The target was a Fur family transcriptional regulator from Bacillota.

Target sequence: MPEQRFSRQRERIYQVVRDSGEHPTAEMVYQQLKPELPRLSLGTVYRNLRQMAGEGRLTEIQGPVVRFDGCTAPHTHLRCLRCGGVFDLEAIPYDRALDDLAARQGVRVLGHALLFTGICSACADKENIQETDQSL

Starting minibinder sequence: NNKAKQARKIYKKAVKALKKVYKKTNGSKALKKLFKRKLAVLKQNHKESLDNIDDLDVDQEKKLYEWMVKDHAGMFKEVEERERLAQ

The predicted pose of the binder on its target:
Amino acid sequence: MPEQRFSRQRERIYQVVRDSGEHPTAEMVYQQLKPELPRLSLGTVYRNLRQMAGEGRLTEIQGPVVRFDGCTAPHTHLRCLRCGGVFDLEAIPYDRALDDLAARQGVRVLGHALLFTGICSACADKENIQETDQSL
Amino acid sequence: NNKAKQARKIYKKAVKALKKVYKKTNGSKALKKLFKRKLAVLKQNHKESLDNIDDLDVDQEKKLYEWMVKDHAGMFKEVEERERLAQ
Repeated sequence: MPEQRFSRQRERIYQVVRDSGEHPTAEMVYQQLKPELPRLSLGTVYRNLRQMAGEGRLTEIQGPVVRFDGCTAPHTHLRCLRCGGVFDLEAIPYDRALDDLAARQGVRVLGHALLFTGICSACADKENIQETDQSL
Repeated sequence: NNKAKQARKIYKKAVKALKKVYKKTNGSKALKKLFKRKLAVLKQNHKESLDNIDDLDVDQEKKLYEWMVKDHAGMFKEVEERERLAQ
């Protein structure tokens, strides 16, 4: 039944994002699910992810490539310039002063999100090991 | 017929847009490999759209291609950034 199939596909798409530790792209979700759902199309994955993000079930992480986060509680992310991964940071307190500053420009502010760019802990550890070896 | 023609037109437009974005990159070996893989992703989506042509919503399909090309362009930028940091 098409409606039952789409409902199952939508739930599986949600679960992949919810259970992922990597904040997947739509292509990653598709590739993970395609073997178990042979009739799944990439279009179905994209549309469901967008719809669930618009409904507040998922969060879109804005950046050069859109990624999806199953955690909708406020928190921040780091994009690693070395490995390309997107990682959770412990919640940095939401600063309403940033919203107020933006609103002074005559816009209606509904909120903001933070995305840091830098080097993740794993990549930073590799650099520290290399620096230690070079200094010996 | 008319949907299939429309689907082909928006697919070809997406391929053209992706090529335009790729040409603005430094064209490194990694970027060329990534570009070829992303062309294959667009081709796969087009095949799936044709396989389900009766259910295709052309306006939604156009938006999908716009999303995909934007994401692929972002992946090119990420590779270029990593290459610059490695220098």

All structures and changes in binding described here were computational predictions, not experimental observations.

The first candidate carried E48D in the binder's helix 2. Glu48 had packed against target Tyr30 and Ser41, hydrogen-bonded to Tyr30 and the Leu42 backbone, and formed a salt bridge with Lys34. It ranked worse than the starting design, which remained the template for further substitutions. Asp48 kept most partners but lost the Tyr30 packing and the Leu42 bond, probably because it was shorter.

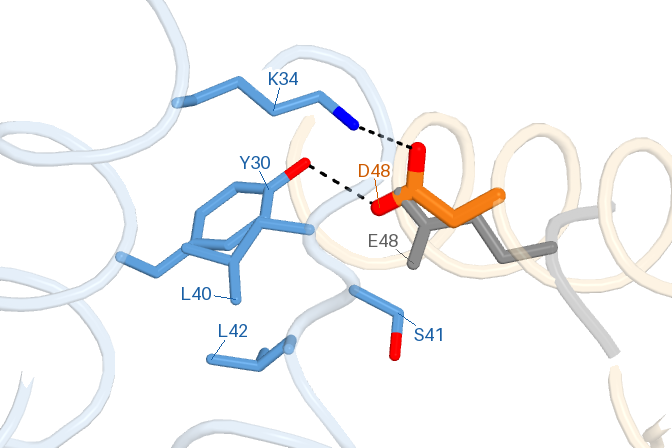
E48D near target Tyr30, Lys34 and Leu42, with the old side chain gray, the new one orange and target residues blue. Each close-up shows one of several predicted models, with close polar atoms joined by dashes; the description keeps to bonds found in a majority of the models.

L64Y and W67A changed helix 3, where both old residues had rested against target Tyr46, and Leu64 also against Gly43. The pair came out far behind in the prediction. No reliable pose emerged; crowding at position 64 or loss of the tryptophan's broad surface could have been responsible.

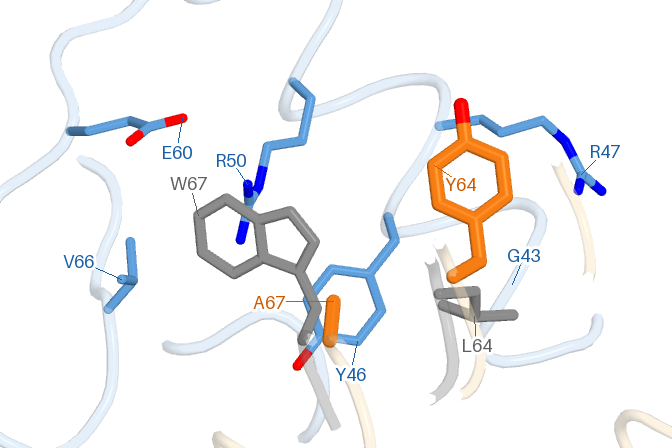
L64Y and W67A beside target Gly43 and Tyr46.

K38R, D71K and G74F came next. Binder Lys38 had paired with target Glu27, Asp71 had touched Val65 and hydrogen-bonded to the Val66 backbone, and Gly74 had grazed Pro64 and Val65. The combination was predicted to impair binding severely. Its placement was uncertain, and no single substitution could be blamed.

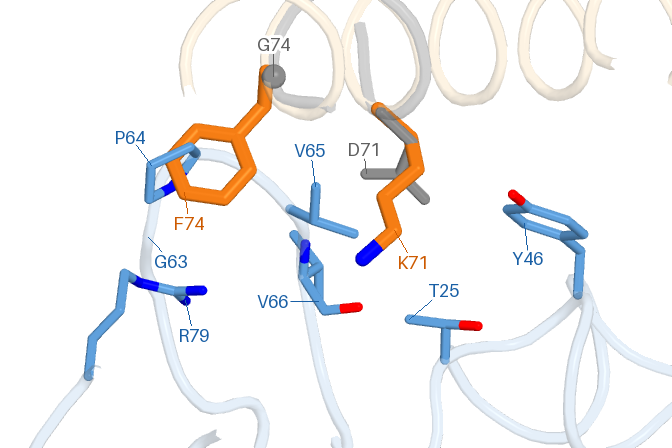
D71K and G74F, overlaid on the template's pose, near target Pro64, Val65 and Val66.

D71I alone replaced the aspartate that had met target Val65 and Val66. This candidate ranked far worse and had no dependable pose. An isoleucine side chain cannot accept a hydrogen bond, which suggested that the link to the Val66 backbone mattered.

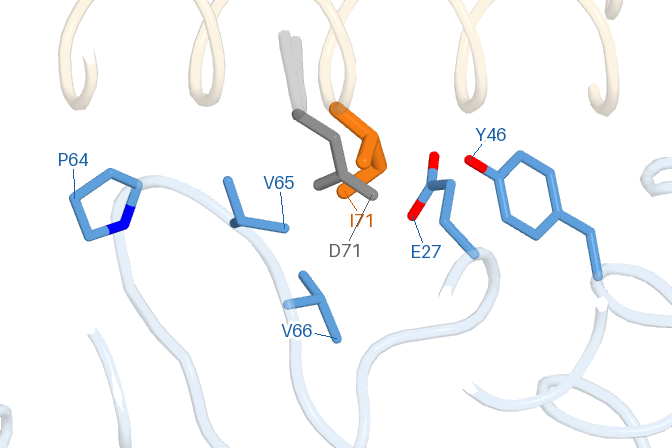
D71I beside target Val65 and Val66.

V41R, E48F and E78M altered Val41, which had packed against target Glu27, Glu48 at the Tyr30 and Lys34 site, and Glu78, which had touched Pro64 and paired with Arg79. The prediction put them far behind the template. The new contacts were unresolved, though removing two salt-bridging acids was a plausible cost.

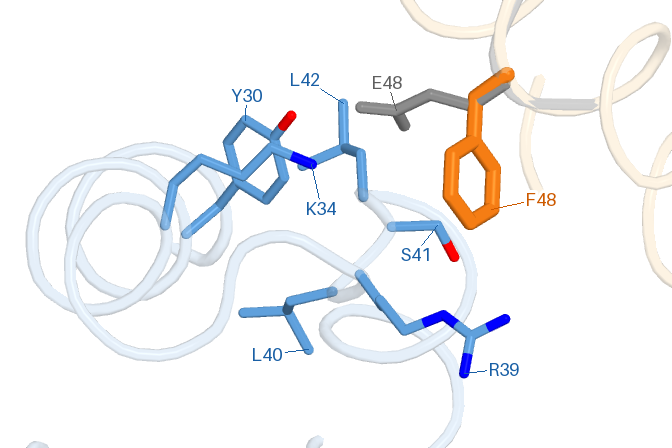
E48F, overlaid on the template's pose, near target Tyr30 and Lys34.

L64N, W67D and G74F replaced two hydrophobic partners of target Tyr46 and the glycine near Val65. The candidate ranked worse. Binder Asn64 and Asp67 still touched Tyr46 and made polar contacts with Arg50, while Phe74 lay against Val65. However, the binder shifted and its Glu48 lost the bonds to Tyr30 and Lys34, perhaps outweighing those gains.

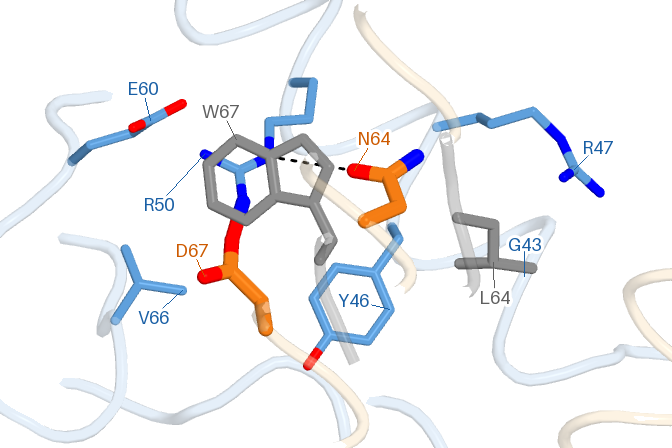
L64N and W67D near target Tyr46 and Arg50.

E78L and R82A removed the acid paired with target Arg79 and the arginine lying against target Leu81 and Arg82. Together they were predicted to impair binding. Leu78 preserved the Pro64 packing without the salt bridge, and Ala82 made no lasting contact; either loss could have contributed.

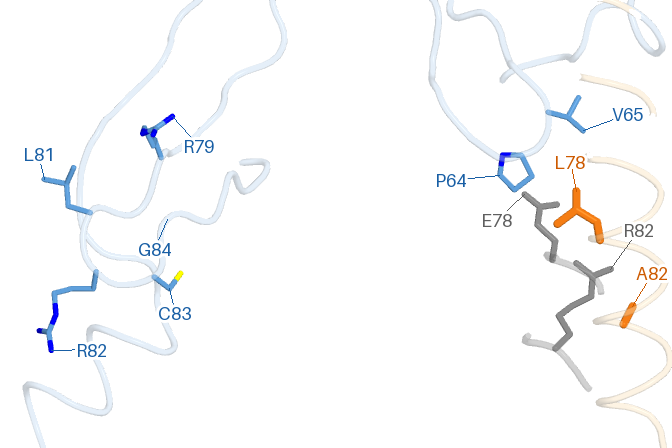
E78L and R82A near target Pro64, Arg79 and Leu81.

K63E reversed the charge of a helix 3 residue that had lacked a stable target partner. It came out ahead in the prediction and became the template. Glu63 formed a salt bridge with target Arg50, so an acid apparently suited this basic patch better than lysine.

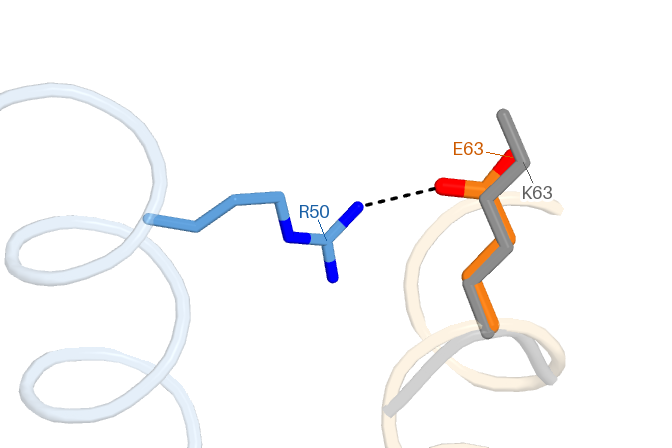
K63E beside target Arg50.

E48D was then tried on this template, where Glu48 still engaged target Tyr30, Lys34, Ser41 and Leu42. It ranked worse. As before, the aspartate gave up the Tyr30 packing and Leu42 backbone bond, consistent with its shorter reach.

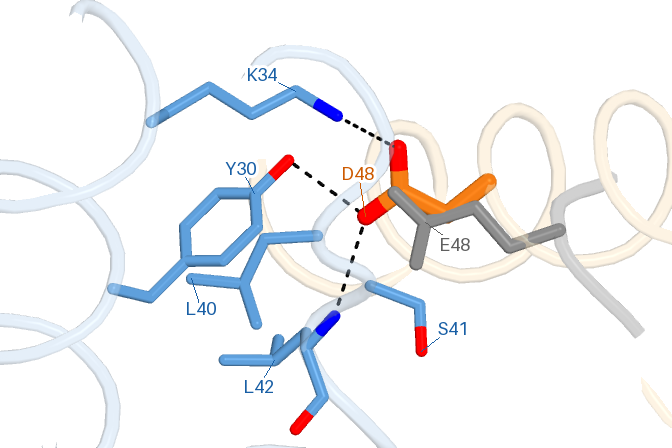
E48D among target Tyr30, Lys34, Ser41 and Leu42.

G74P and R82Q changed the glycine skimming target Pro64 and Val65 and the arginine touching target Arg82. They were predicted to impair binding greatly. No trustworthy pose was found. Proline may have distorted helix 3, although its effect was not isolated.

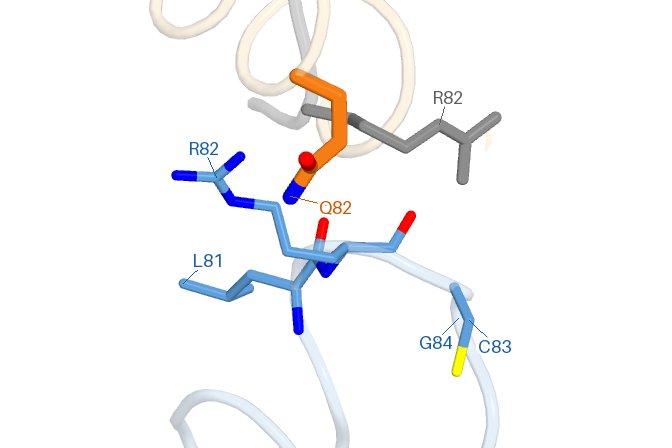
R82Q, overlaid on the template's pose, near target Leu81 and Arg82.

Q44S, Q60M and K70Q involved residues that had only brushed target Tyr30, Arg47 and Pro64, respectively. This candidate came out behind in the prediction. Met60 gained packing against Arg47, but binder Val41 left target Glu27 and Glu48 lost its hydrogen bonds to Tyr30 and Leu42. These indirect losses may have dominated.

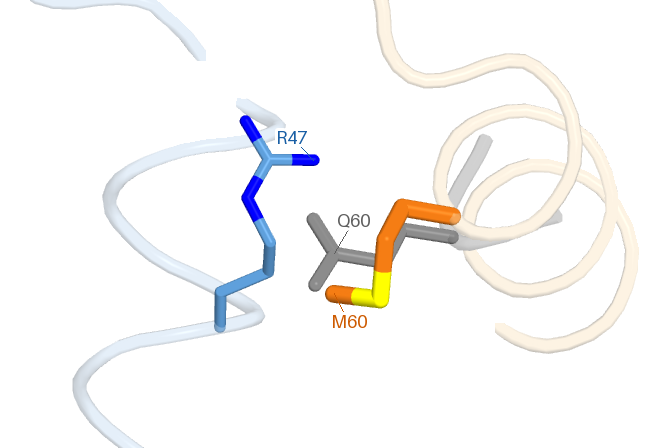
Q60M beside target Arg47.

H72F replaced a histidine in marginal contact with target Glu27. It ranked far worse. Phe72 made equally little contact, so the local interactions did not explain the result. Changes elsewhere might have, including the broken bond between binder Asp71 and the target's Val66 backbone.

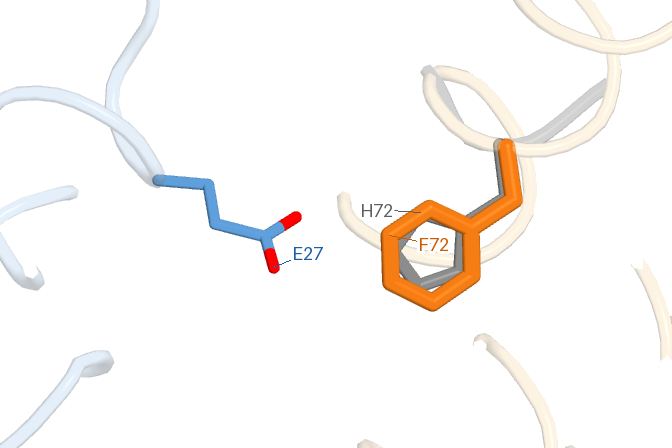
H72F beside target Glu27.

K70R exchanged a lysine at the edge of target Pro64 for arginine. Predicted binding was essentially unchanged, and the template was retained. Arg70 sat near the likewise positive target Arg50 without an evident net cost.

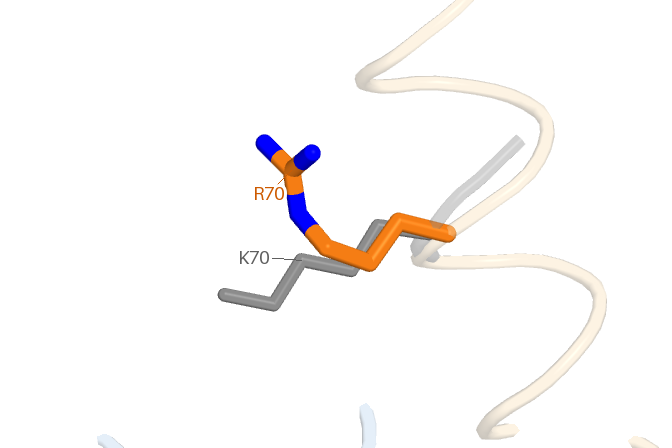
K70R, with no target residue close enough to draw.

L64E, M75E and E78Q were combined. Binder Leu64 had contacted target Gly43 and Tyr46, Met75 had touched Val65, and Glu78 had met Pro64 and Arg79. The set was predicted to improve binding and entered the template. Glu64 packed against Gly43 and Arg47 and formed a salt bridge with the latter. Glu75 kept Val65 but approached the negative Glu27, while Gln78 kept only Pro64. In helix 2, Asn45, Asn52 and Asp55 gained polar contacts with target Gly43, Arg39 and Arg5, respectively. A better match to the target's arginines was a plausible reason, though no substitution could be credited alone.

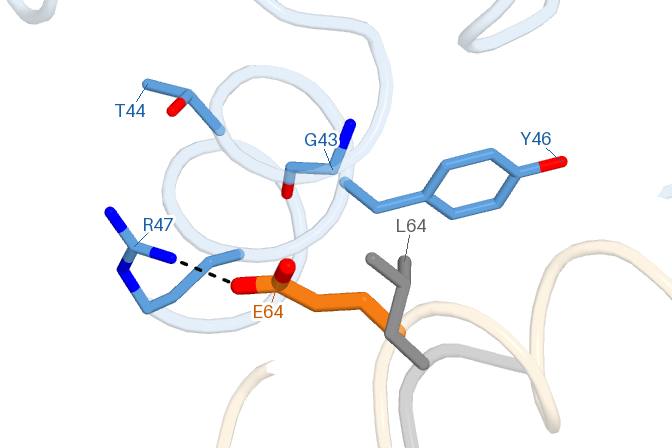
L64E near target Gly43, Tyr46 and Arg47.

V58A trimmed a helix 3 residue with no persistent target contact. It ranked about level with the template and was not kept. Ala58 also had no steady partner, although binder Glu48 recovered the bond to target Leu42 that the template had lost.

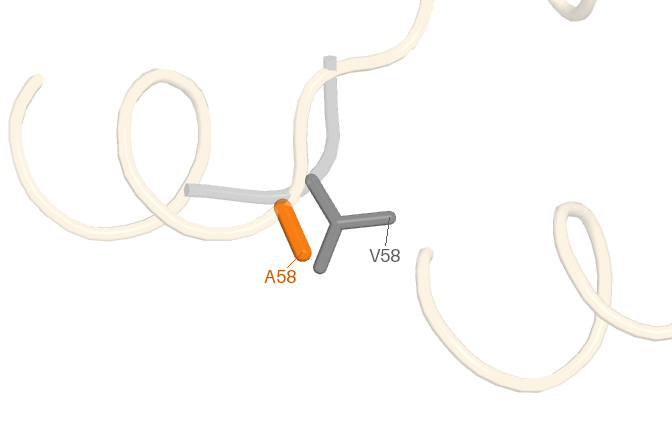
V58A, with no target residue near enough to show.

Q44D, Q78A and L85A changed Gln44, which had grazed target Tyr30, Gln78 against Pro64, and Leu85 against Leu81 and Arg82. The candidate fell far behind in the prediction. Asp44 bonded to Tyr30 and Lys34 while binder Glu48 lost Tyr30 and Ser41, suggesting that the acids competed for one site. Ala78 still touched Pro64, but Ala85 scarcely reached its partners, another possible cost.

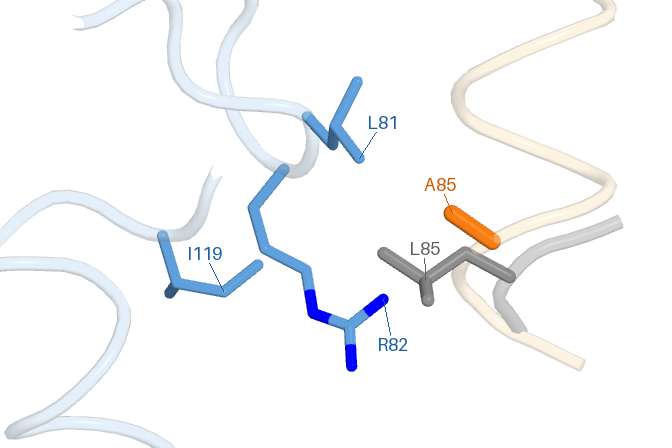
L85A beside target Leu81 and Arg82.

E48G, M68Y and D71E replaced Glu48 at target Tyr30, Lys34 and Ser41, Met68 against Leu42 and Tyr46, and Asp71, now hydrogen-bonded to both Tyr46 and Val66. They ranked far worse, and the binder could not be placed reliably. Losing one side chain and enlarging two others could each have spoiled the fit.

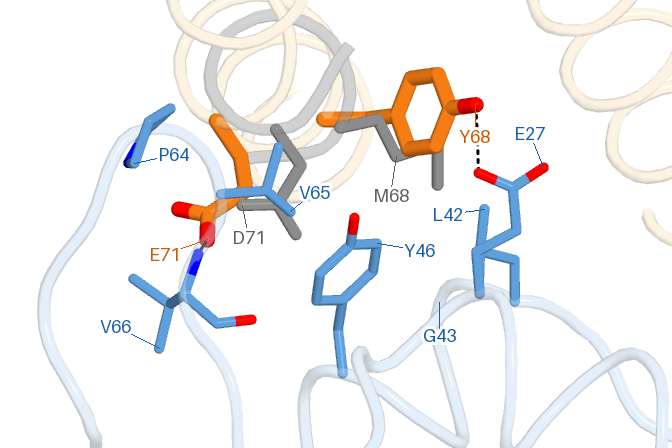
M68Y and D71E near target Leu42, Tyr46 and Val66.

E48D was paired with V58A. Glu48 had contacted target Tyr30, Lys34 and Ser41, whereas Val58 had no stable partner. The pair ranked better and was kept. Asp48 retained all three partners, though not the Tyr30 packing, Ala58 remained unengaged, and binder Asn45 gained a bond to the Leu42 backbone. Since V58A alone had been neutral, the gain appeared to need E48D. Unlike in the earlier templates, Glu48 here had no Leu42 bond to lose, which may have made shortening it less costly.

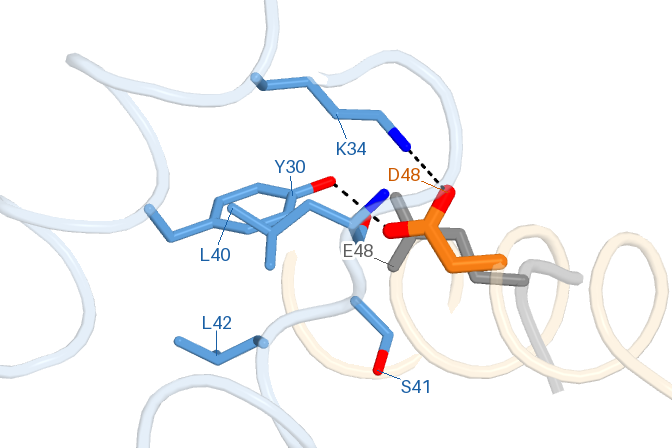
E48D near target Tyr30, Lys34, Ser41 and Leu42.

That candidate was the best overall, carrying E48D, V58A, K63E, L64E, M75E and E78Q. It ranked far better than the starting design, with a confidently predicted interface.

Final sequence: NNKAKQARKIYKKAVKALKKVYKKTNGSKALKKLFKRKLAVLKQNHKDSLDNIDDLDADQEKEEYEWMVKDHAGEFKQVEERERLAQ

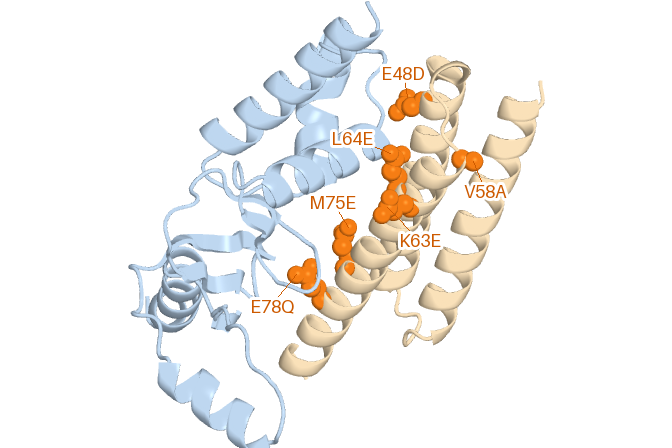
The final complex, with the target pale blue, the binder pale orange and side chains that differ from the start as orange spheres.

Overall, the predictions favored binder acids facing the target's basic residues: Glu63 and Glu64, both finally paired with Arg47, Asp55 with Arg5, and Glu81 with Arg79. Binder Lys38 supplied the opposite charge for target Glu27. Position 48 suited an acid linking target Tyr30 and Lys34, with the better length depending on the surrounding design, while binder Asn45 and Asn52 hydrogen-bonded to nearby target backbone. On helix 3, the favored design kept bulky Trp67 and Met68 against target Tyr46, Asp71 bonded to Tyr46 and the Val66 backbone, and Leu85 against Leu81.

The predictions disfavored isoleucine at binder position 71 and phenylalanine at 72. Less certainly, because the substitutions came in groups, they also argued against removing Trp67 or the acid at 48, shortening Leu85, adding a rival acid at 44, and placing proline within helix 3.